Side-chain swaps in a minibinder against bacteriophage lambda head decoration protein D

The starting design was a helical minibinder of 78 residues, which lay with its third and fourth helices against the target, bacteriophage lambda head decoration protein D from an unclassified Fibrobacter. The target sequence may represent one domain of that protein.

Target sequence: MSTKINFDNDIAGDFPIHSEVVKIGANQNLKRGAILAVNSAGADKGLVLVAGDAKPVARLMADVNTGADGGYALVARTGCFADGSIVIGEGANVQTVKDELAARCLFFKAVDGVKD

Starting binder sequence: SLLRQRMLQRRVERLREILKDAPPEAVKLLDRPFKSIDEIDDAQSKVVQILQKNGRPDLVKDVLKVFAAMVDIMSRLQ

Predicted starting complex, target first:
């Protein structure tokens, strides 16, 4: 498995990042760039991969894997990131997620791959 | 800037304190200046993985709080 990570493609602008440590729900296997929502299914309010009509609230800063007790991860609440890095779950729509996060000053835009 | 580097250095020293009894490979990831948020995020991911593998998930939240401060510093200061 490749361990190379292209961090330059994930940050796409000048908007300041506000990061926050959050609880992640149980049994999550999430990649950097995952868009997270509050888990409405249980008393444990850990964040999970956004799916369906759930409202997105954060962008995951690095890979995280959790077991039955969940865990903690660093997320961005604001910032500007490459839209090619967005990861969402089943039933969610990328453009809807982007529009809803924009209201929270969490922006996603295309990164031009042409250098110079 | 000197201010940014001093603020980051204080957070690195805090991380070393939290990690004083952790496996040395976690602390070694801190032995360089951080020049970008990408480098901070890479170190954060690796330190968390080392802690989880070595039976120290109890330290993860505290370590992440310090990395969060470092990301915020890097994002706002030059």
């Amino acid at each position: 498995m490749s361990t190379k990570i292209n961090f330059d493609n994930d940050i796409a602008g000048d908007f300041p990042i506000h990061s926050e440590v959050v609880k992640i729900g149980a049994n999550q296997n999430l990649k950097r760039g995952a868009i997270l929502a509050v888990n409405s299914a249980g008393a444990d309010k850990g964040l999970v991969l956004v799916a369906g009509d759930a409202k997105p609230v954060a962008r995951l800063m690095a890979d995280v894997n959790t077991g039955a007790d969940g865990g903690y991860a660093l997320v961005a609440r604001t910032g500007c990131f490459a839209d090619g890095s967005i990861v969402i779950g089943e039933g969610a729509n990328v453009q809807t997620v982007k529009d809803e996060l924009a209201a929270r000053c969490l922006f996603f835009k295309a990164v031009d791959g042409v250098k110079d | 800037s000197l201010l940014r580097q001093r603020m980051l250095q204080r957070r690195v020293e805090r991380l070393r304190e939290i990690l004083k009894d952790a496996p040395p490979e976690a602390v070694k990831l801190l032995d360089r200046p951080f020049k970008s948020i990408d480098e901070i995020d890479d170190a954060q991911s690796k330190v968390v993985q080392i802690l989880q593998k070595n039976g120290r998930p109890d330290l993860v939240k505290d370590v992440l709080k310090v990395f969060a401060a470092m990301v915020d510093i890097m994002s706002r200061l030059q």

All structures and outcomes here were computed, so each change in binding is a prediction and none is a measurement.

Helix 4 ran along the target's Ile17, Ser19 and Val21. Binder Ala68, Asp72 and Ser75 made hydrogen bonds there, with Val71 and Lys65 packed alongside. Binder Leu64 nestled among target Val21, Tyr72 and Ala73, and binder Lys61 lay against that same tyrosine. On helix 3, Asp41 touched target Met61, and Asp38 sat against target Phe7, near the like charge of target Asp8. Each mutant was compared with its parent, the best design up to that point.

1. Isoleucine in place of Leu64, on binder helix 4, was strongly disfavored by the calculation. The leucine had fitted among target Val21, Tyr72 and Ala73, whereas the mutant could not be placed on the target with confidence. The two side chains are isomers, but isoleucine branches next to the backbone, which suggests that this hydrophobic patch was sensitive to shape.

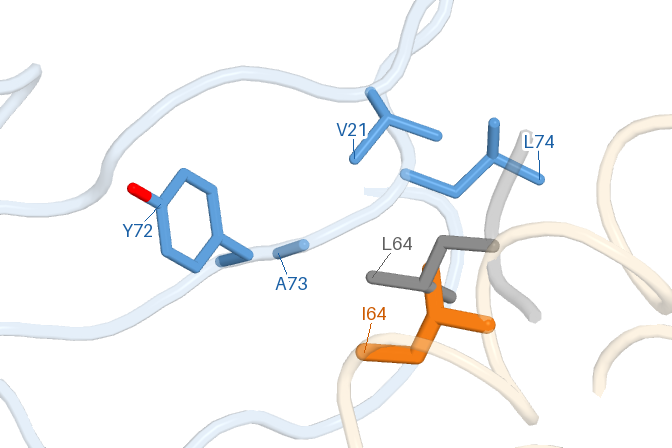
Isoleucine in place of Leu64 near target Val21, Tyr72, Ala73 and Leu74, with the old side chain gray, the new one orange and target residues blue. Only one of the repeated predictions is pictured each time, with dashes for its possible hydrogen bonds; the discussion ignores those that don't recur across predictions.

2. Asparagine in place of Ala68, with phenylalanine in place of Ser75, both on helix 4, gave a much poorer predicted binder. Asn68 hydrogen-bonded to target Ser19 and reached target Leu74. Phe75 gave up the serine's hydrogen bond to the backbone of target Ile17 and lay against target Ile11 and Asp14. Helix 3 gained contacts, but binder Lys65, Val71 and Asp72 each lost one. The added bulk may have displaced helix 4, although neither swap could be blamed individually.

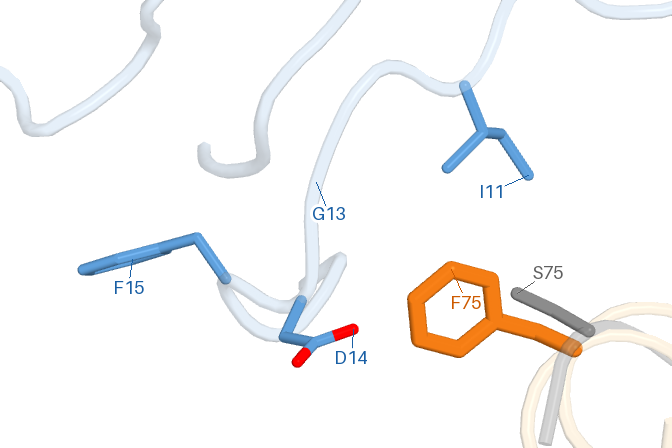
Phenylalanine in place of Ser75 near target Ile11, Asp14 and Phe15, with the old binder laid onto the new pose.

3. Asparagine in place of the binder's Asp72, on helix 4, was favored by the calculation. Both side chains hydrogen-bonded to target Ser19 and its backbone, so the contacts alone did not explain the gain. A neutral amide is plausibly cheaper to bury than a carboxylate, and it can donate hydrogen bonds as well as accept them. This mutant became the parent.

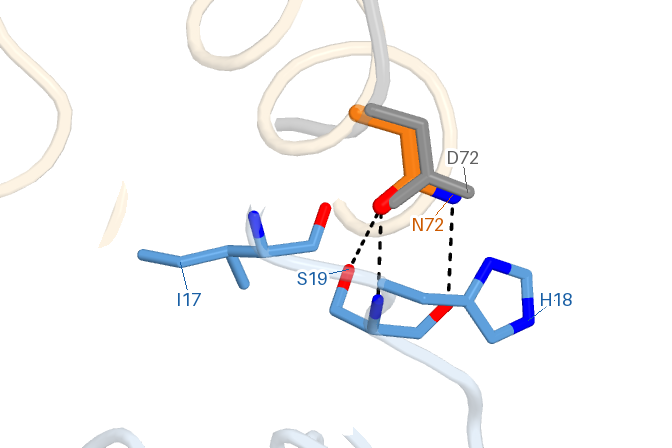
Asparagine in place of Asp72, beside target Ile17, His18 and Ser19.

4. On its own, asparagine in place of Ala68 made a poorer predicted binder. The alanine had touched target Glu20 and bonded through its backbone to target Ser19. Asparagine added hydrogen bonds and spread onto target Val21 and Leu74, but binder Lys65 came away from Val21 and binder Val71 from Ser19. One residue seemed to have gained contacts at its neighbors' expense.

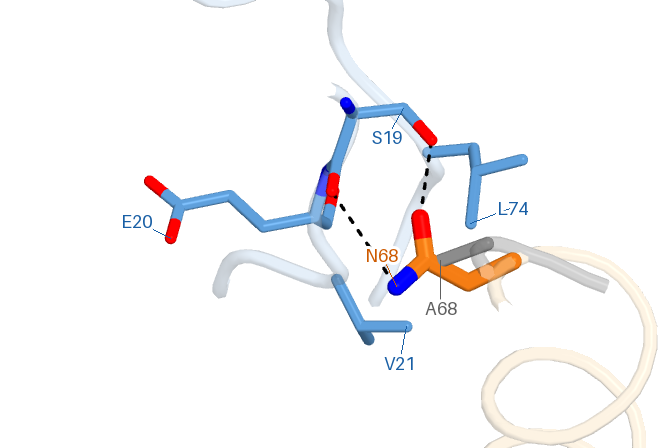
Asparagine in place of Ala68, with target Ser19, Glu20, Val21 and Leu74.

5. The calculation heavily disfavored leucine in place of Gln52, on helix 3. The glutamine had only grazed the target's Asn65, yet the mutant had no reliable modelled position on the target. So light a contact did not account for so large an effect.

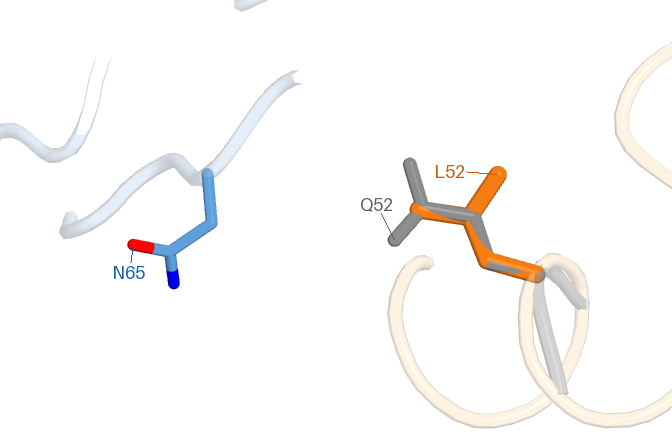
Leucine in place of Gln52 near target Asn65, with the mutant laid onto the earlier design's pose.

6. Leucine in place of both Arg4, on helix 1, and Gln78, at the binder's C-terminus, was disfavored. Neither position touched the target consistently, before or after. Binder Arg76, however, lost a hydrogen bond it had made in the parent to the backbone of target Ile17. Any effect was presumably indirect, and it could not be assigned to either swap.

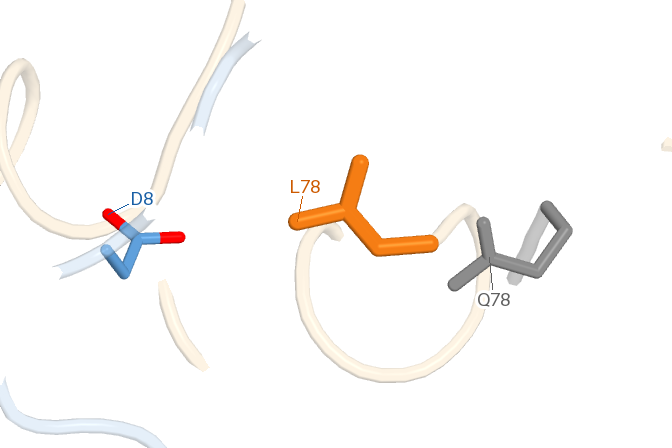
Leucine in place of Gln78 and target Asp8, with the old binder laid onto the new pose.

7. Valine in place of Asp41 on helix 3, together with isoleucine in place of Val71 on helix 4, produced a better predicted binder. Val41 kept the contact with target Met61 and added target Asn9, while Ile71 stayed against target Ser19. Binder Leu64 now reached target Leu74, and binder Ala68 and Asn72 each traded a hydrogen bond to Ser19 for close packing against it. A nonpolar group probably suited the methionine better than a carboxylate had, but the swaps shared the credit. Both were carried forward in the new parent.

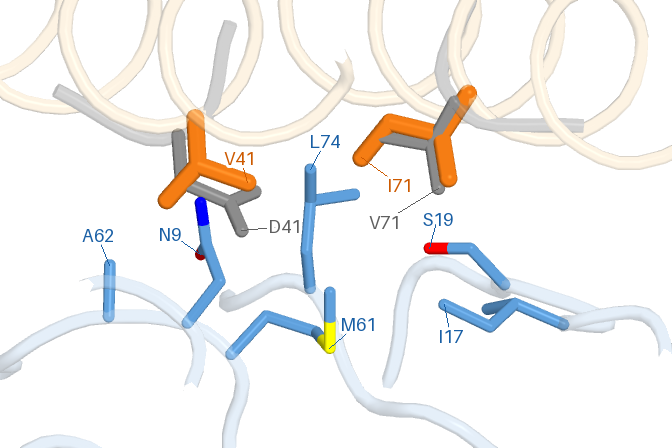
Isoleucine in place of Val71 and valine in place of Asp41, with target Asn9, Ile17, Ser19, Met61 and Leu74.

8. Alanine in place of the binder's Val41 was strongly disfavored. Valine had rested against target Asn9 and Met61, whereas alanine merely brushed target Met61 and Ala62. On helix 4, Ala68 and Asn72 reverted from packing against target Ser19 to their earlier hydrogen bonds. A methyl group was apparently too short to support helix 3 on these loops.

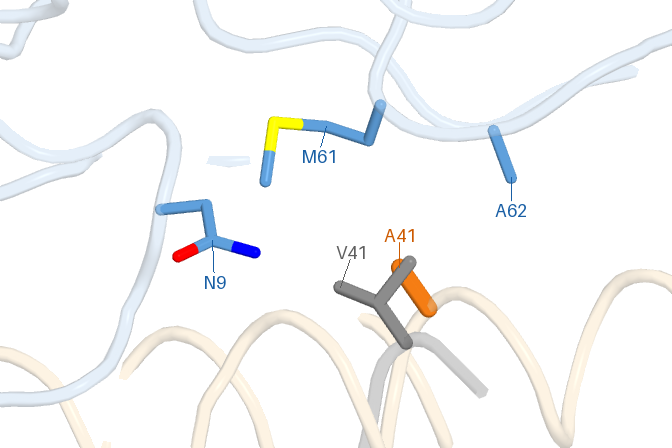
Alanine in place of Val41, near target Asn9, Met61 and Ala62.

9. With valine in place of Ala68, the design was a poorer predicted binder. Valine extended the alanine's contacts with target Ser19 and Glu20 to Val21 and Leu74. Hydrogen bonds to Ser19 returned, but binder Ile71 and Asn72 no longer packed against it, and Ile71 touched Leu74 while binder Leu64 lost it. Since a nonpolar replacement was disfavored just as a polar one had been, size was the likelier difficulty.

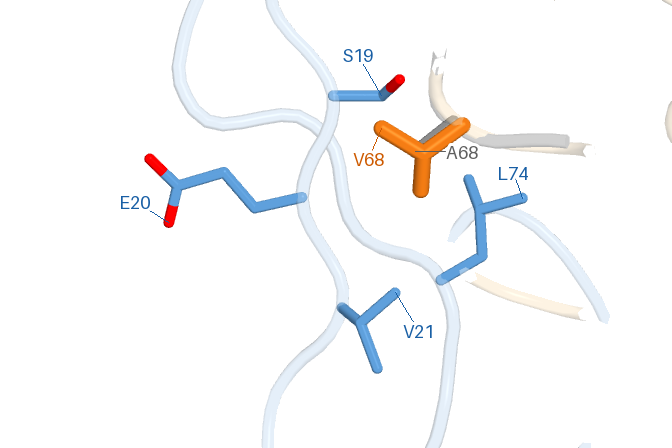
Valine in place of Ala68, with target Ser19, Glu20, Val21 and Leu74.

10. Arginine in place of Ala68 was disfavored by the calculation. It hydrogen-bonded to target Ser19 and lay across target Glu20, Val21 and Leu74, but formed no salt bridge with the glutamate. Binder Lys65 lost its packing against Val21, as did binder Ile71 and Asn72 against Ser19. Alanine's advantage probably lay in letting the helix settle close to the strand.

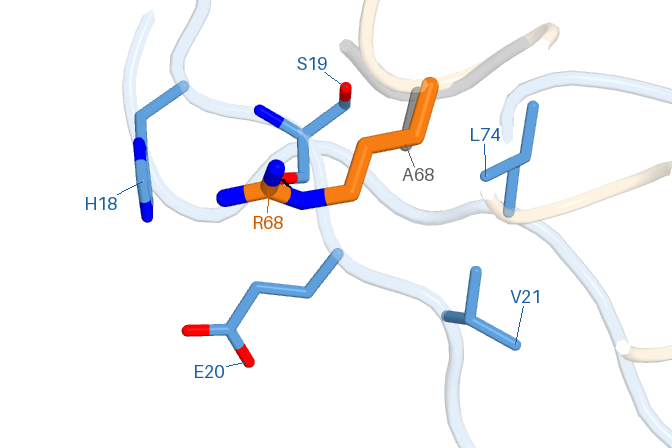
Arginine in place of Ala68, with target His18, Ser19, Glu20, Val21 and Leu74.

11. Glycine in place of the binder's Lys61, on helix 4, yielded a poorer predicted binder. The lysine had lain against target Tyr72, and glycine made no lasting contact. The swap removed a long side chain that could cover an aromatic ring, and glycine may also have loosened the helix.

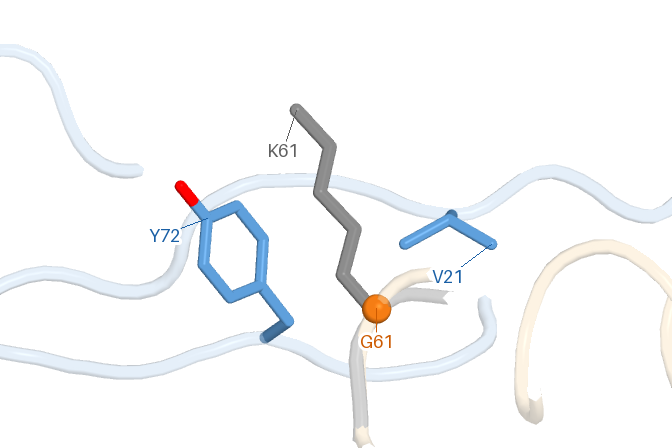
Glycine in place of Lys61, near target Val21 and Tyr72.

12. Valine in place of Ile37 on helix 3, with glutamate in place of Lys65 on helix 4, left predicted binding about the same. Val37 kept the contact with target Ile11 and added target Ile17. Glu65 rested against target Val21 as lysine had, suggesting that the hydrocarbon part of the side chain mattered more than its charge, though the two swaps could have offset each other. The parent was retained.

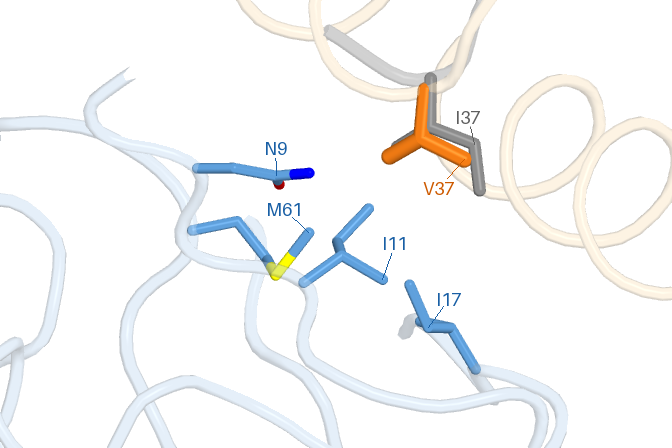
Valine in place of Ile37, with target Asn9, Ile11, Ile17 and Met61.

13. Phenylalanine in place of Leu64, combined with proline in place of Ile71, was sharply disfavored. In the parent, the leucine met target Val21, Tyr72, Ala73 and Leu74, and the isoleucine met target Ser19. No dependable arrangement of the complex emerged for the mutant. The ring may have crowded the patch, or proline, which lacks a backbone NH, may have disrupted helix 4.

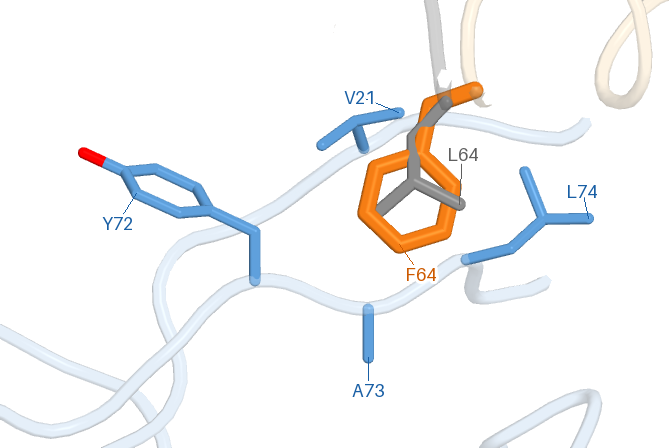
Phenylalanine in place of Leu64, with target Val21, Tyr72, Ala73 and Leu74.

14. A mutant with alanine in place of both Val41 and Arg76 was a far poorer predicted binder. Ala41 again only skimmed target Met61 and Ala62. Near the end of helix 4, Ala76 lost the arginine's hydrogen bonds to target His18 and the backbone of target Ile17, and binder Ala68 and Ile71 stopped packing against target Ser19. Because Ala41 alone had been strongly disfavored, the value of Arg76 remained unsettled.

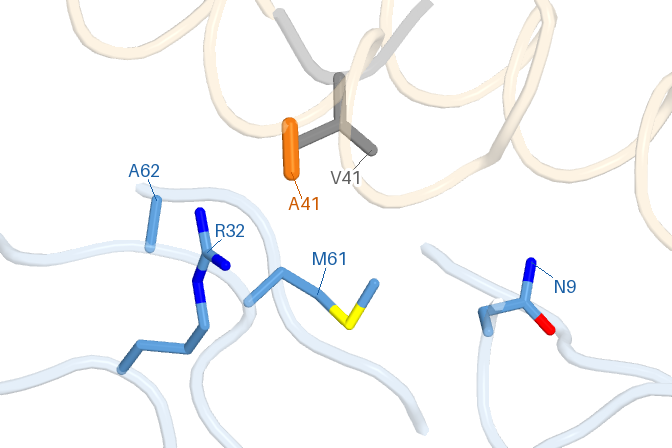
Alanine in place of Val41, with target Asn9, Arg32, Met61 and Ala62.

15. The calculation was essentially indifferent to arginine in place of the binder's Lys61. Arginine lay against target Tyr72 just as lysine had. Set beside the glycine mutant, this suggested that either long, positively charged side chain could cover the ring. Lysine stayed in the parent.

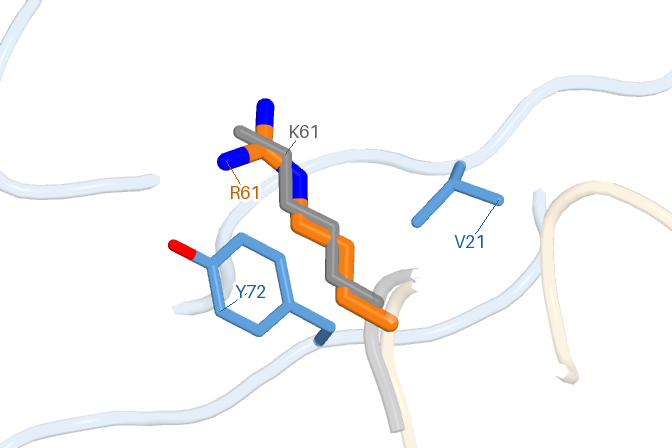
Arginine in place of Lys61, near target Val21 and Tyr72.

16. Methionine in place of Phe67 and leucine in place of Ile71, both on helix 4, were together disfavored. Position 67 was only in marginal contact with target Leu74 either way. Leu71 kept target Ser19 and added target Ile17, while binder Ala68 reached Leu74 and, along with binder Asn72, regained a hydrogen bond to Ser19. These added contacts did not explain the result; the loss of the aromatic ring might have weakened the binder's own packing.

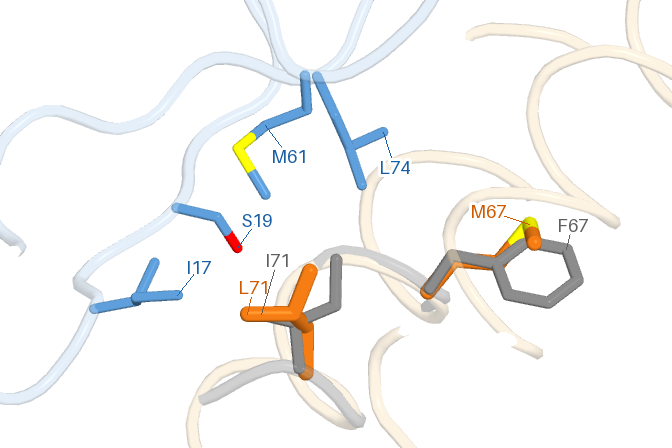
Leucine in place of Ile71 and methionine in place of Phe67, with target Ile17, Ser19, Met61 and Leu74.

17. Phenylalanine in place of Leu64, this time with threonine in place of Ile71, gave a much poorer predicted binder. The model could not settle on a placement, so the parent's contacts with the target's Val21 patch and Ser19 had no clear counterparts. Proline was thus not needed for a large drop. Phe64 was the common suspect, but it was never tested alone, and the smaller, polar threonine may have contributed.

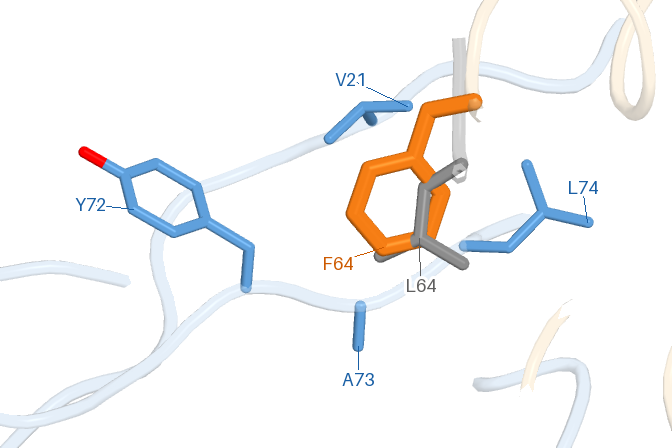
Phenylalanine in place of Leu64, shown with target Val21, Tyr72, Ala73 and Leu74.

The best design overall was mutant 7, a far better predicted binder than the starting design, with a confidently modelled interface. It carried valine in place of Asp41, isoleucine in place of Val71 and asparagine in place of Asp72.

Final binder sequence: SLLRQRMLQRRVERLREILKDAPPEAVKLLDRPFKSIDEIVDAQSKVVQILQKNGRPDLVKDVLKVFAAMINIMSRLQ

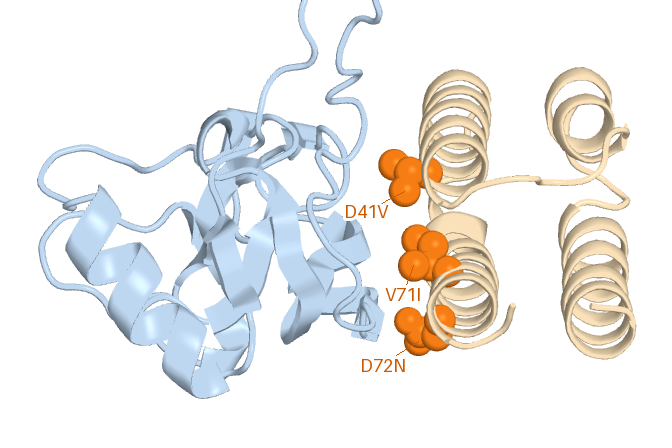
The whole final complex, with the target pale blue, the binder pale orange and the side chains that differ from the start as orange spheres.

The predictions favored a binder that held helix 4 close along the target strand from His18 to Val21. That meant leucine at binder position 64 for the patch of target Val21, Tyr72, Ala73 and Leu74, a small alanine at 68, and a neutral asparagine at 72 to bond with the backbone of target Ser19. Binder position 61 preferred a long side chain, lysine or arginine, over target Tyr72. On helix 3, valine at 41 was favored against target Asn9 and Met61. Isoleucine at 71, and the hydrogen bonds from Ser75 and Arg76 to the backbone of target Ile17, belonged to the best design, but their separate worth was not established. Binder positions 37 and 65 appeared more tolerant.

The predictions argued against enlarging binder position 68, shrinking 41 to alanine or 61 to glycine, and replacing Leu64, even with its isomer. Leucine at the peripheral positions tried was also disfavored, for unclear reasons. Extra contacts and hydrogen bonds repeatedly accompanied poorer predicted binding, so a swap was best judged by how the whole helix sat afterward.